Mutational analysis of a minibinder designed against GhoS

The target was the endoribonuclease antitoxin GhoS from Escherichia coli O157:H7. The site lay across β-strand residues and the adjoining loops and helices, where exposed hydrophobic side chains were bordered by acidic ones. All structures and binding outcomes were predictions, unsupported by experimental measurement.

Target sequence: MEGKNKFNTYVVSFDYPSSYSSVFLRLRSLMYDMNFSSIVADEYGIPRQLNENSFAITTSLAASEIEDLIRLKCLDLPDIDFDLNIMTVDDYFRQFYK

Starting 74-residue binder: PPYDGMTIDELARAVNRLLDGITDNPDVARHLKAQVLWARLQKPYRDPASIRKELEQLYDLAVEILEAQERARQ

Modelled complex:
């Protein structure tokens, strides 16, 4: 009945208009309250700081469940419109640090 | 919680010992160890209570991952 929980590390990136910069600190606070981090490890284990619109989480949730959780928590923010990109940390490095 | 009474450095070491036990998910262990290191590097610049909260969350996550690993091996 209990299934295996597979944990992965994901990078979540927000895409929103620059006019939303005033809510950014609130967004960062909400993400840290959900146990997101500002860094990932590179292939050598060295911490690399993510850009200000990106956050990392290690979880057993699927990517769609991560998005649902984030959008639910963000209902408390002012009416902002954003897109989310969620990828595994390996895909993130393949795209941005190859 | 097991980390009550630990200093930040004691807590970071305790988290790292738990992470050393995560063998079924070495990429996850690597990323979490980097988060522990990052938290320690922030000590001169950030509020100690915030650093401690992050390390406590990492401790709890490491325990959760180890429990999942143990279930999978049975």
């Amino acid at each position: 009945m209990e299934g295996k929980n597979k944990f992965n590390t994901y990078v979540v990136s927000f895409d929103y208009p620059s006019s939303y910069s005033s809510v950014f600190l609130r967004l960062r606070s909400l993400m840290y309250d959900m146990n997101f981090s500002s860094i990932v490890a590179d292939e050598y284990g060295i911490p690399r700081q993510l850009n200000e619109n990106s956050f990392a989480i290690t979880t057993s949730l699927a990517a769609s469940e991560i998005e649902d959780l984030i959008r639910l928590k963000c209902l408390d923010l002012p009416d902002i419109d954003f897109d989310l990109n969620i990828m595994t940390v390996d895909d993130y490095f393949r795209q941005f640090y190859k | 919680p097991p980390y009550d009474g630990m200093t930040i450095d004691e807590l970071a070491r305790a988290v790292n010992r738990l992470l050393d036990g995560i063998t079924d998910n070495p990429d996850v262990a690597r990323h979490l160890k980097a988060q522990v290191l990052w938290a320690r590097l922030q000590k001169p610049y950030r509020d100690p209570a915030s650093i401690r909260k992050e390390l406590e969350q990492l401790y709890d996550l490491a325990v959760e991952i180890l429990e999942a690993q143990e279930r999978a091996r049975q």

Helix 2 of the starting binder lay against target Thr9, Ile39, Ala41 and Pro47, while helix 3 covered target Phe7, Asn35 and Thr58. Each round mutated the current lead, meaning the best design so far, and mutations were carried forward only when the variant replaced it.

1. Trp38Tyr changed a helix 2 residue that had rested against target Ile39. The mutation left the binder's predicted hold on the target tighter than at the start. Tyr38 kept that contact, reached target Pro47 and hydrogen-bonded to target Gln49, suggesting that the smaller ring with its hydroxyl fitted this partly polar patch better. The variant became the current lead.

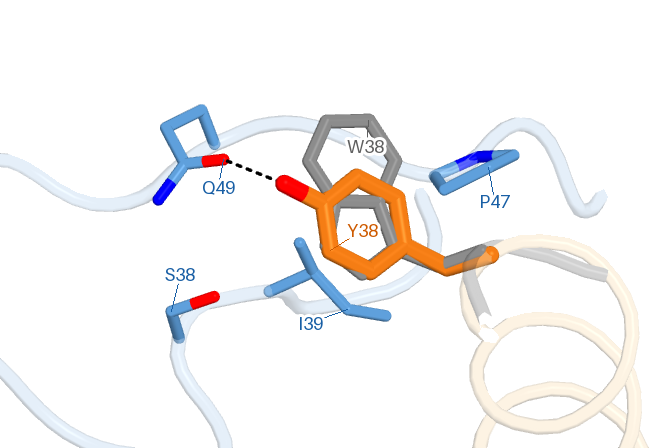
Trp38Tyr beside target Ile39, Pro47 and Gln49, with the old side chain gray, the new one orange and target residues blue. Throughout, dashed lines are the polar contacts of just the one model drawn; a bond that most other predictions lack is treated as absent in the text.

2. Asp27Ser/Tyr38His/Ile65Val replaced an aspartate near the like-charged target Asp90, the new tyrosine, and a helix 3 isoleucine touching target Phe7. With these introduced, predicted affinity held about steady. Binder Ser27 grazed target Val89 and Asp90, His38 touched only target Ile39, and Val65 stayed against target Phe7. Relief of charge repulsion may have offset the lost contacts.

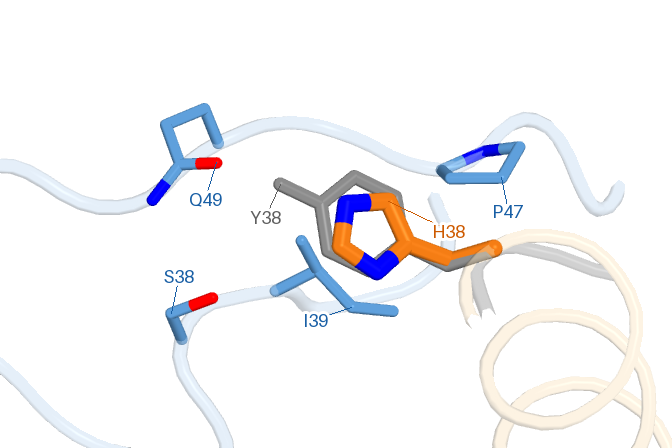
Tyr38His with target Ile39, Pro47 and Gln49.

3. Arg30Lys/Leu61Thr/Ile65Met altered a helix 2 arginine hydrogen-bonded to the target Asp42 backbone, a leucine against target Phe7 and Thr58, and the isoleucine against target Phe7. Applied to the current lead, it yielded a far looser predicted binder. No reliable binding arrangement emerged. Disturbed hydrophobic packing around target Phe7 was a plausible cause, but the three mutations could not be separated.

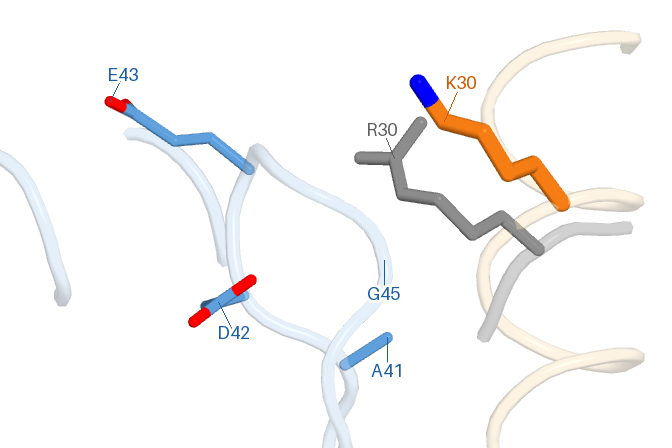
Arg30Lys with target Asp42, Glu43 and Gly45.

4. Ala34Gly/Tyr38Ala/Gln57Trp shortened two helix 2 residues that together covered target Ile39, Ala41 and Pro47, and replaced a helix 3 glutamine hydrogen-bonded to target Asn35. It left the modelled hold roughly as it was. Binder Gly34 made only glancing contacts, and Trp57 met target Asn35 without a hydrogen bond. Binder Ala38 still touched target Ile39 and Pro47, suggesting that a ring was dispensable there.

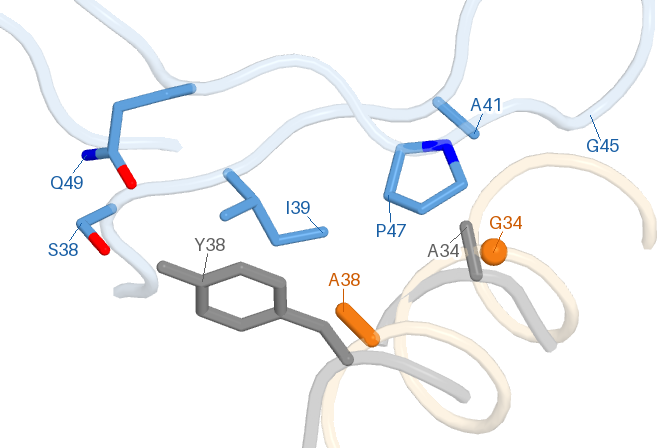
Tyr38Ala and Ala34Gly with target Ile39, Ala41, Pro47 and Gln49.

5. His31Asn/Leu37Arg/Ile65Val changed a helix 2 histidine seated among target Thr9, Val40, Ala41 and Val89, and residues touching target Pro47 and Phe7, respectively. With these introduced, computed affinity was essentially unchanged. Binder Asn31 lost target Val89 and the hydrogen bond to the target Ala41 backbone, while Val65 retained its contact. Binder Arg37 bonded to the target Gly45 backbone, perhaps compensating.

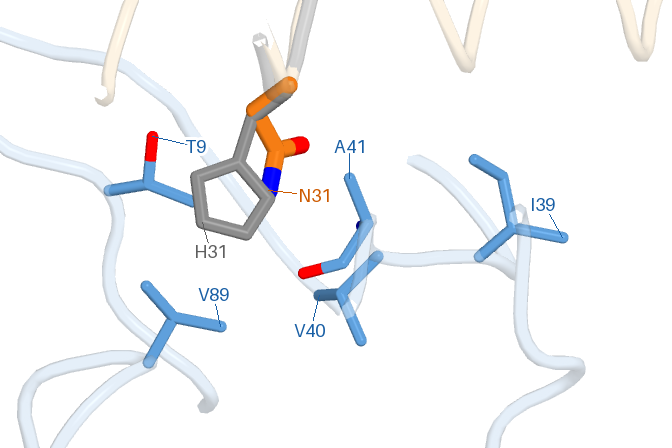
His31Asn with target Thr9, Val40, Ala41 and Val89.

6. Tyr38His/Ile65Val revisited the tyrosine against target Ile39, Pro47 and Gln49 and the isoleucine against target Phe7. The pair yielded a looser predicted binder than the current lead. Binder His38 again kept only target Ile39, and Val65 still met target Phe7. Round 2 differed only by Asp27Ser, so removing that negative charge had probably repaid the cost of this pair.

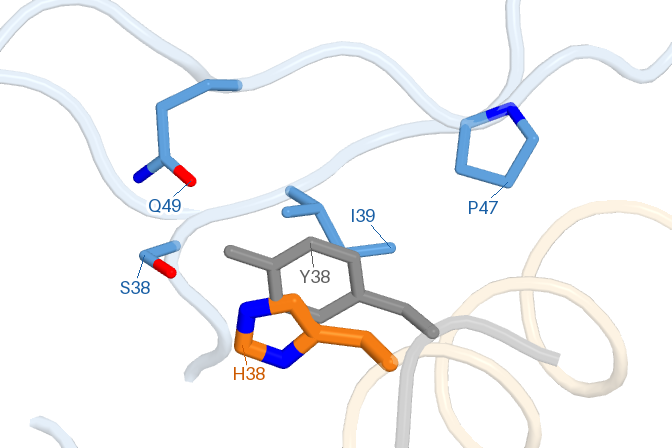
Tyr38His with target Ser38, Ile39, Pro47 and Gln49.

7. Leu19Ala/Ala34Gly/Ser50Asp changed the alanine against target Ala41 and Pro47, plus residues in helices 1 and 3 that lacked steady target contact. It left the predicted hold looser. Binder Gly34 only skimmed the surface, and His31 gained target Ile39 but lost target Ala41 and Val89. Binder positions 19 and 50 remained out of contact, so any contribution from them was presumably indirect, through the fold.

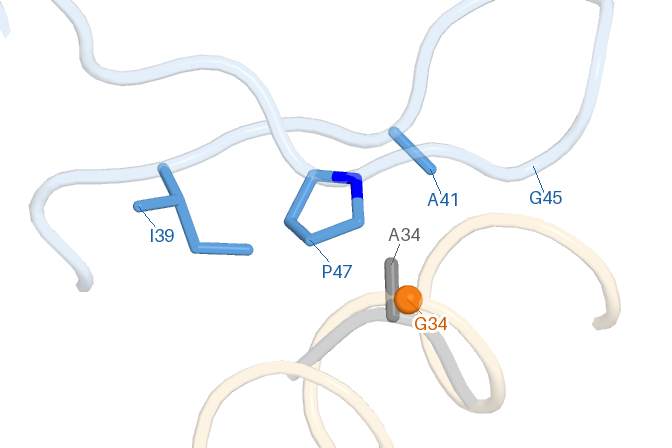
Ala34Gly with target Ile39, Ala41, Gly45 and Pro47.

8. Ala34Gly/Gln35Leu altered the same alanine and its neighbor, which had touched target Ser37 and Ile39. With both introduced, expected affinity held about steady. Binder Leu35 kept target Ile39, and Gly34 made little contact. Binder Arg30 gained a salt bridge to target Asp90 while His31 lost target Val89, so gains and losses may have balanced.

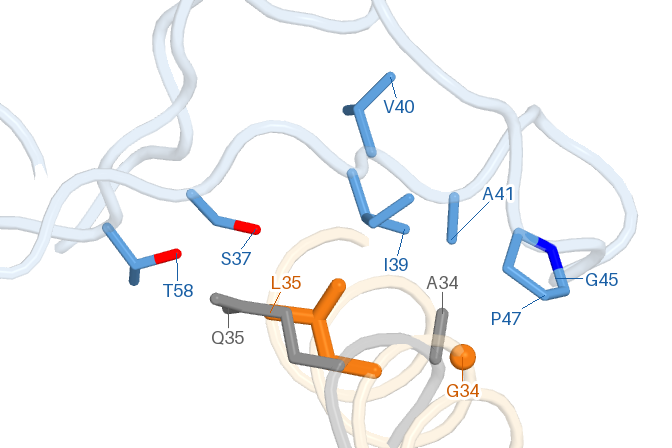
Ala34Gly and Gln35Leu with target Ser37, Ile39, Ala41 and Pro47.

9. Gly21Arg/His31Gln/Ala34Gly replaced a noncontacting helix 1 glycine, the histidine bonded to the target Ala41 backbone, and the alanine against target Ala41 and Pro47. It yielded a slightly tighter predicted binder, which became the current lead. Binder Gln31 preserved that bond and touched target Thr9 and Val40, Gly34 made faint contacts, and Arg21 made no steady ones. The contacts did not explain the gain, although arginine may have stabilized helix 1.

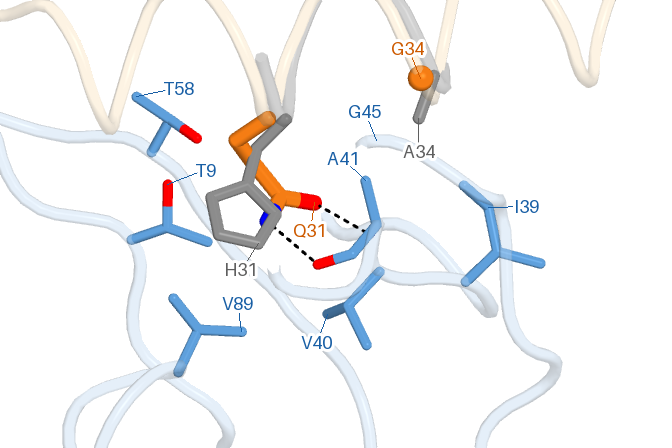
His31Gln and Ala34Gly with target Thr9, Val40, Ala41 and Gly45.

10. Gln35Leu/Glu64Ala changed a glutamine against target Ile39 and a helix 3 glutamate against target Phe7. It left the computed hold much as it was. Binder Leu35 spread across target Ile39, Val40 and Ala41, whereas Ala64 scarcely reached target Phe7. Added hydrophobic contact on one helix may have offset its loss on the other.

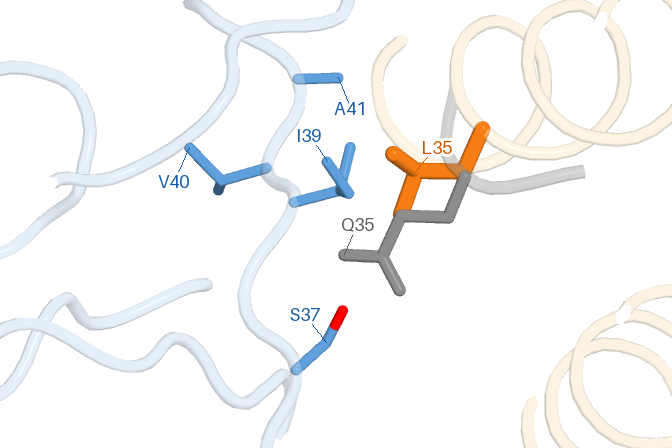
Gln35Leu with target Ile39, Val40 and Ala41.

11. Arg30Tyr/Gln35Leu/Tyr38Leu replaced the arginine, by then bonded to the target Glu43 backbone, and both residues lying on target Ile39. With these introduced, predicted affinity fell sharply. Binder Tyr30 bonded to the target Tyr44 backbone, Leu35 shifted to target Ala41 and Pro47, and Leu38 touched target Ile39 and Pro47. Losing a positive charge beside an acidic loop was a plausible cause, though not tested alone.

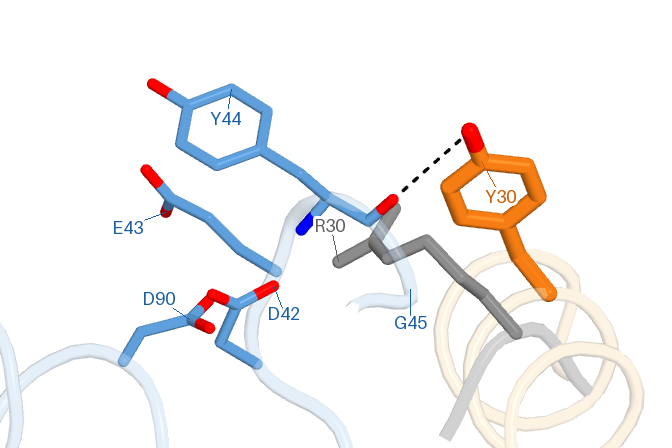
Arg30Tyr with target Asp42, Glu43, Tyr44 and Asp90.

12. Ala29Gln/Tyr38Ala/Ile51Val changed two noncontacting residues and the tyrosine against target Ile39, Pro47 and Gln49. It yielded a binder predicted to be about equivalent to the current lead. Binder Gln29 and Val51 stayed out of contact, and Ala38 retained target Ile39 and Pro47. As in round 4, the hydrogen bond to target Gln49 appeared unnecessary.

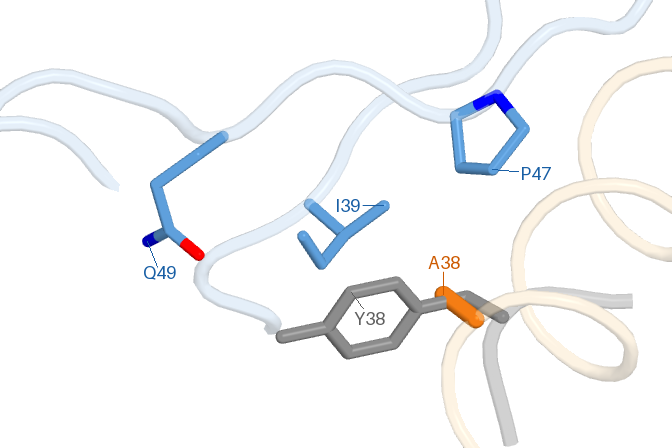
Tyr38Ala with target Ile39, Pro47 and Gln49.

13. Val28Ser/Gln31Thr/Ile65Trp altered a helix 2 valine against target Phe7, Asn8 and Thr58, the glutamine bonded to target Ala41, and the isoleucine against target Phe7. It left the modelled hold far looser. The binder could not be placed with confidence. A polar serine and bulky tryptophan may have spoiled the packing around target Phe7, and threonine may have been too short for the backbone bond.

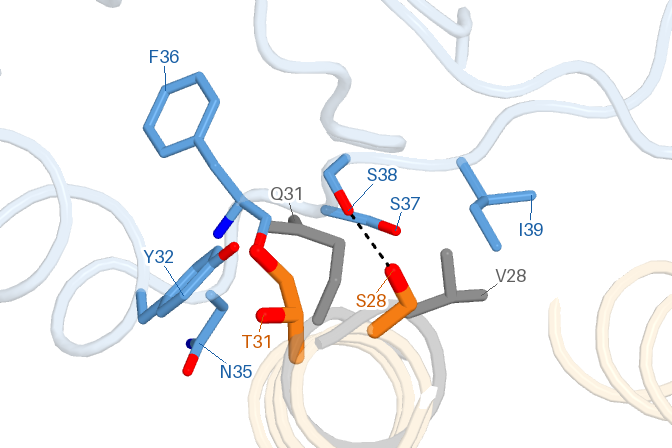
Gln31Thr and Val28Ser with target Tyr32, Asn35, Phe36 and Ile39, the previous binder superposed on the new arrangement.

14. Gln35Thr changed only the helix 2 glutamine resting on target Ile39. With it introduced, predicted affinity fell steeply. The resulting complex was too uncertain for contacts to be assigned. Because leucine had been tolerated here in rounds 8 and 10, threonine's short, β-branched shape, which suits helices poorly, was a likelier cause than loss of the amide.

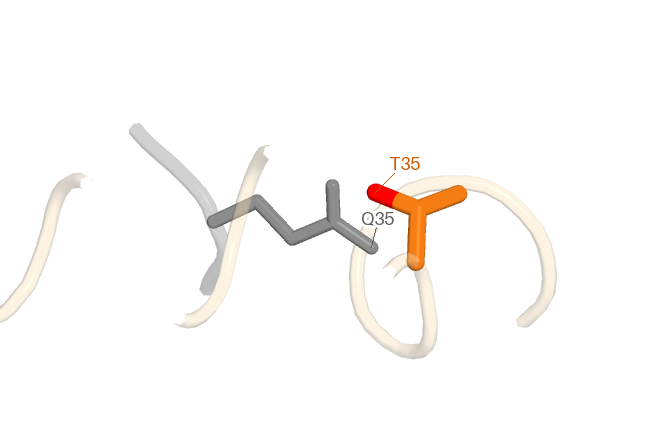
Gln35Thr, with the previous binder superposed on the new arrangement.

15. Tyr38Met replaced the tyrosine touching target Ile39 and Pro47 and bonded to target Gln49. It yielded a binder of about the same computed affinity as the current lead. Binder Met38 kept both hydrophobic contacts without the hydrogen bond, and Gln35 gained a bond to the target Ile39 backbone. A flexible nonpolar side chain apparently served as well as the ring.

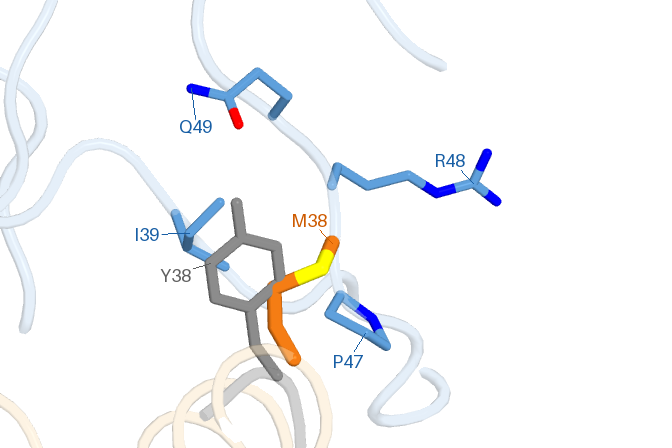
Tyr38Met with target Ile39, Pro47, Arg48 and Gln49.

16. Gln31Asn/Tyr38Trp/Glu64Ala changed the glutamine among target Thr9, Val40 and Ala41, the same tyrosine, and the glutamate against target Phe7. It left the expected hold far looser. Binder Asn31 kept the backbone bond but lost target Thr9, Trp38 touched target Ile39 and Pro47 without bonding to Gln49, and Ala64 only brushed target Phe7. Reversing round 1 probably contributed, perhaps compounded by thinner packing elsewhere.

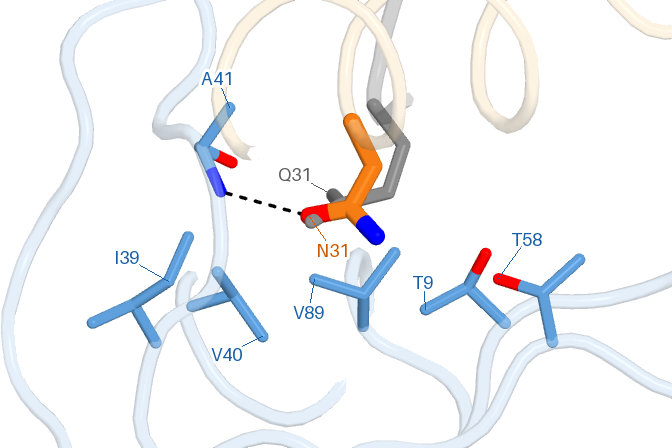
Gln31Asn with target Thr9, Val40 and Ala41.

17. Asp27Thr/Tyr38Ala replaced the aspartate near target Asp90 and the tyrosine against target Ile39, Pro47 and Gln49. It yielded a tighter predicted binder, which became the current lead. Binder Thr27 grazed target Val89 and Asp90, Ala38 kept both hydrophobic contacts, and Gln31 gained target Val89. Variants carrying Tyr38Ala had been neutral in rounds 4 and 12, so relief of charge repulsion was the likelier explanation, although Asp27Thr was not tested alone.

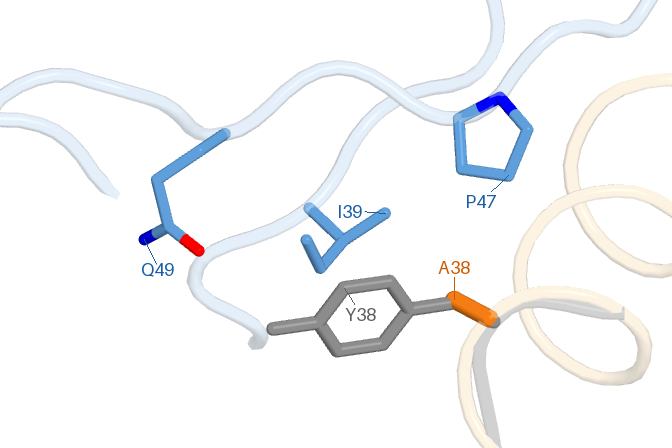
Tyr38Ala beside target Ile39, Pro47 and Gln49.

18. Gln31His/Ile65Trp changed the glutamine against target Thr9, Ala41 and Val89 and the isoleucine against target Phe7. With both introduced, modelled affinity fell markedly. No dependable complex was obtained. Histidine had been accommodated at binder position 31 in earlier leads, whereas Trp65 also featured in round 13, so crowding at target Phe7 was the suspected cause.

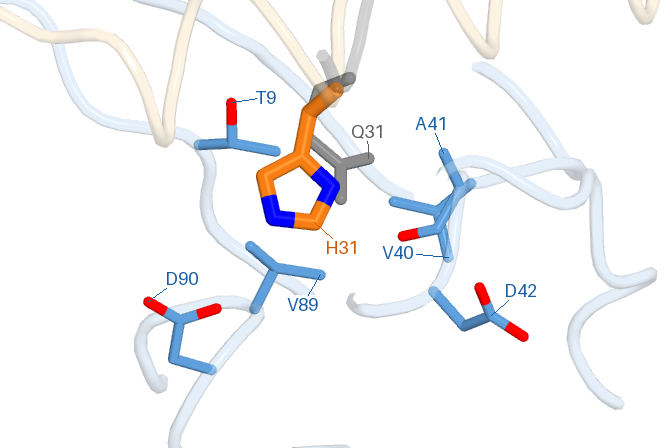
Gln31His with target Thr9, Val40, Ala41 and Val89.

The best design came from round 17. It carried Gly21Arg/Asp27Thr/His31Gln/Ala34Gly/Trp38Ala relative to the start and was predicted to bind far more tightly, with a confidently modelled interface.

Final binder: PPYDGMTIDELARAVNRLLDRITDNPTVARQLKGQVLAARLQKPYRDPASIRKELEQLYDLAVEILEAQERARQ

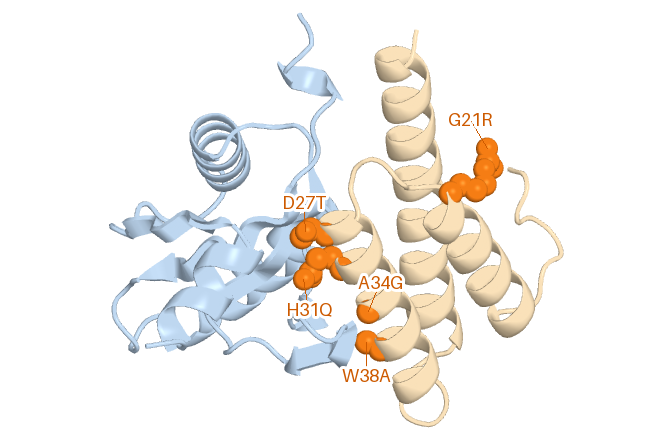
The final complex, with the target pale blue, the binder pale orange and side chains that differ from the start as orange spheres.

Overall, the predictions favored a binder that enclosed target Phe7 and Thr58 with moderately sized aliphatic side chains, here Val28, Leu61 and Ile65, supported by Glu64 and Ala68. On helix 2, they favored Arg30, which in the final design bonded to the target Asp42 backbone and formed a salt bridge with target Asp90, together with a small uncharged residue at position 27. Glutamine suited binder position 31, pairing a hydrogen bond to the target Ala41 backbone with packing against target Thr9 and Val89. At binder position 38, alanine, methionine and tyrosine all covered target Ile39 and Pro47 comparably well.

The predictions disfavored threonine at binder position 35 and tryptophan at 38, each compared through a single mutation. Less directly, from combined mutations, they argued against a negative charge at 27, loss of arginine at 30, histidine at 38, small polar residues at 28 or 61, and tryptophan at 65.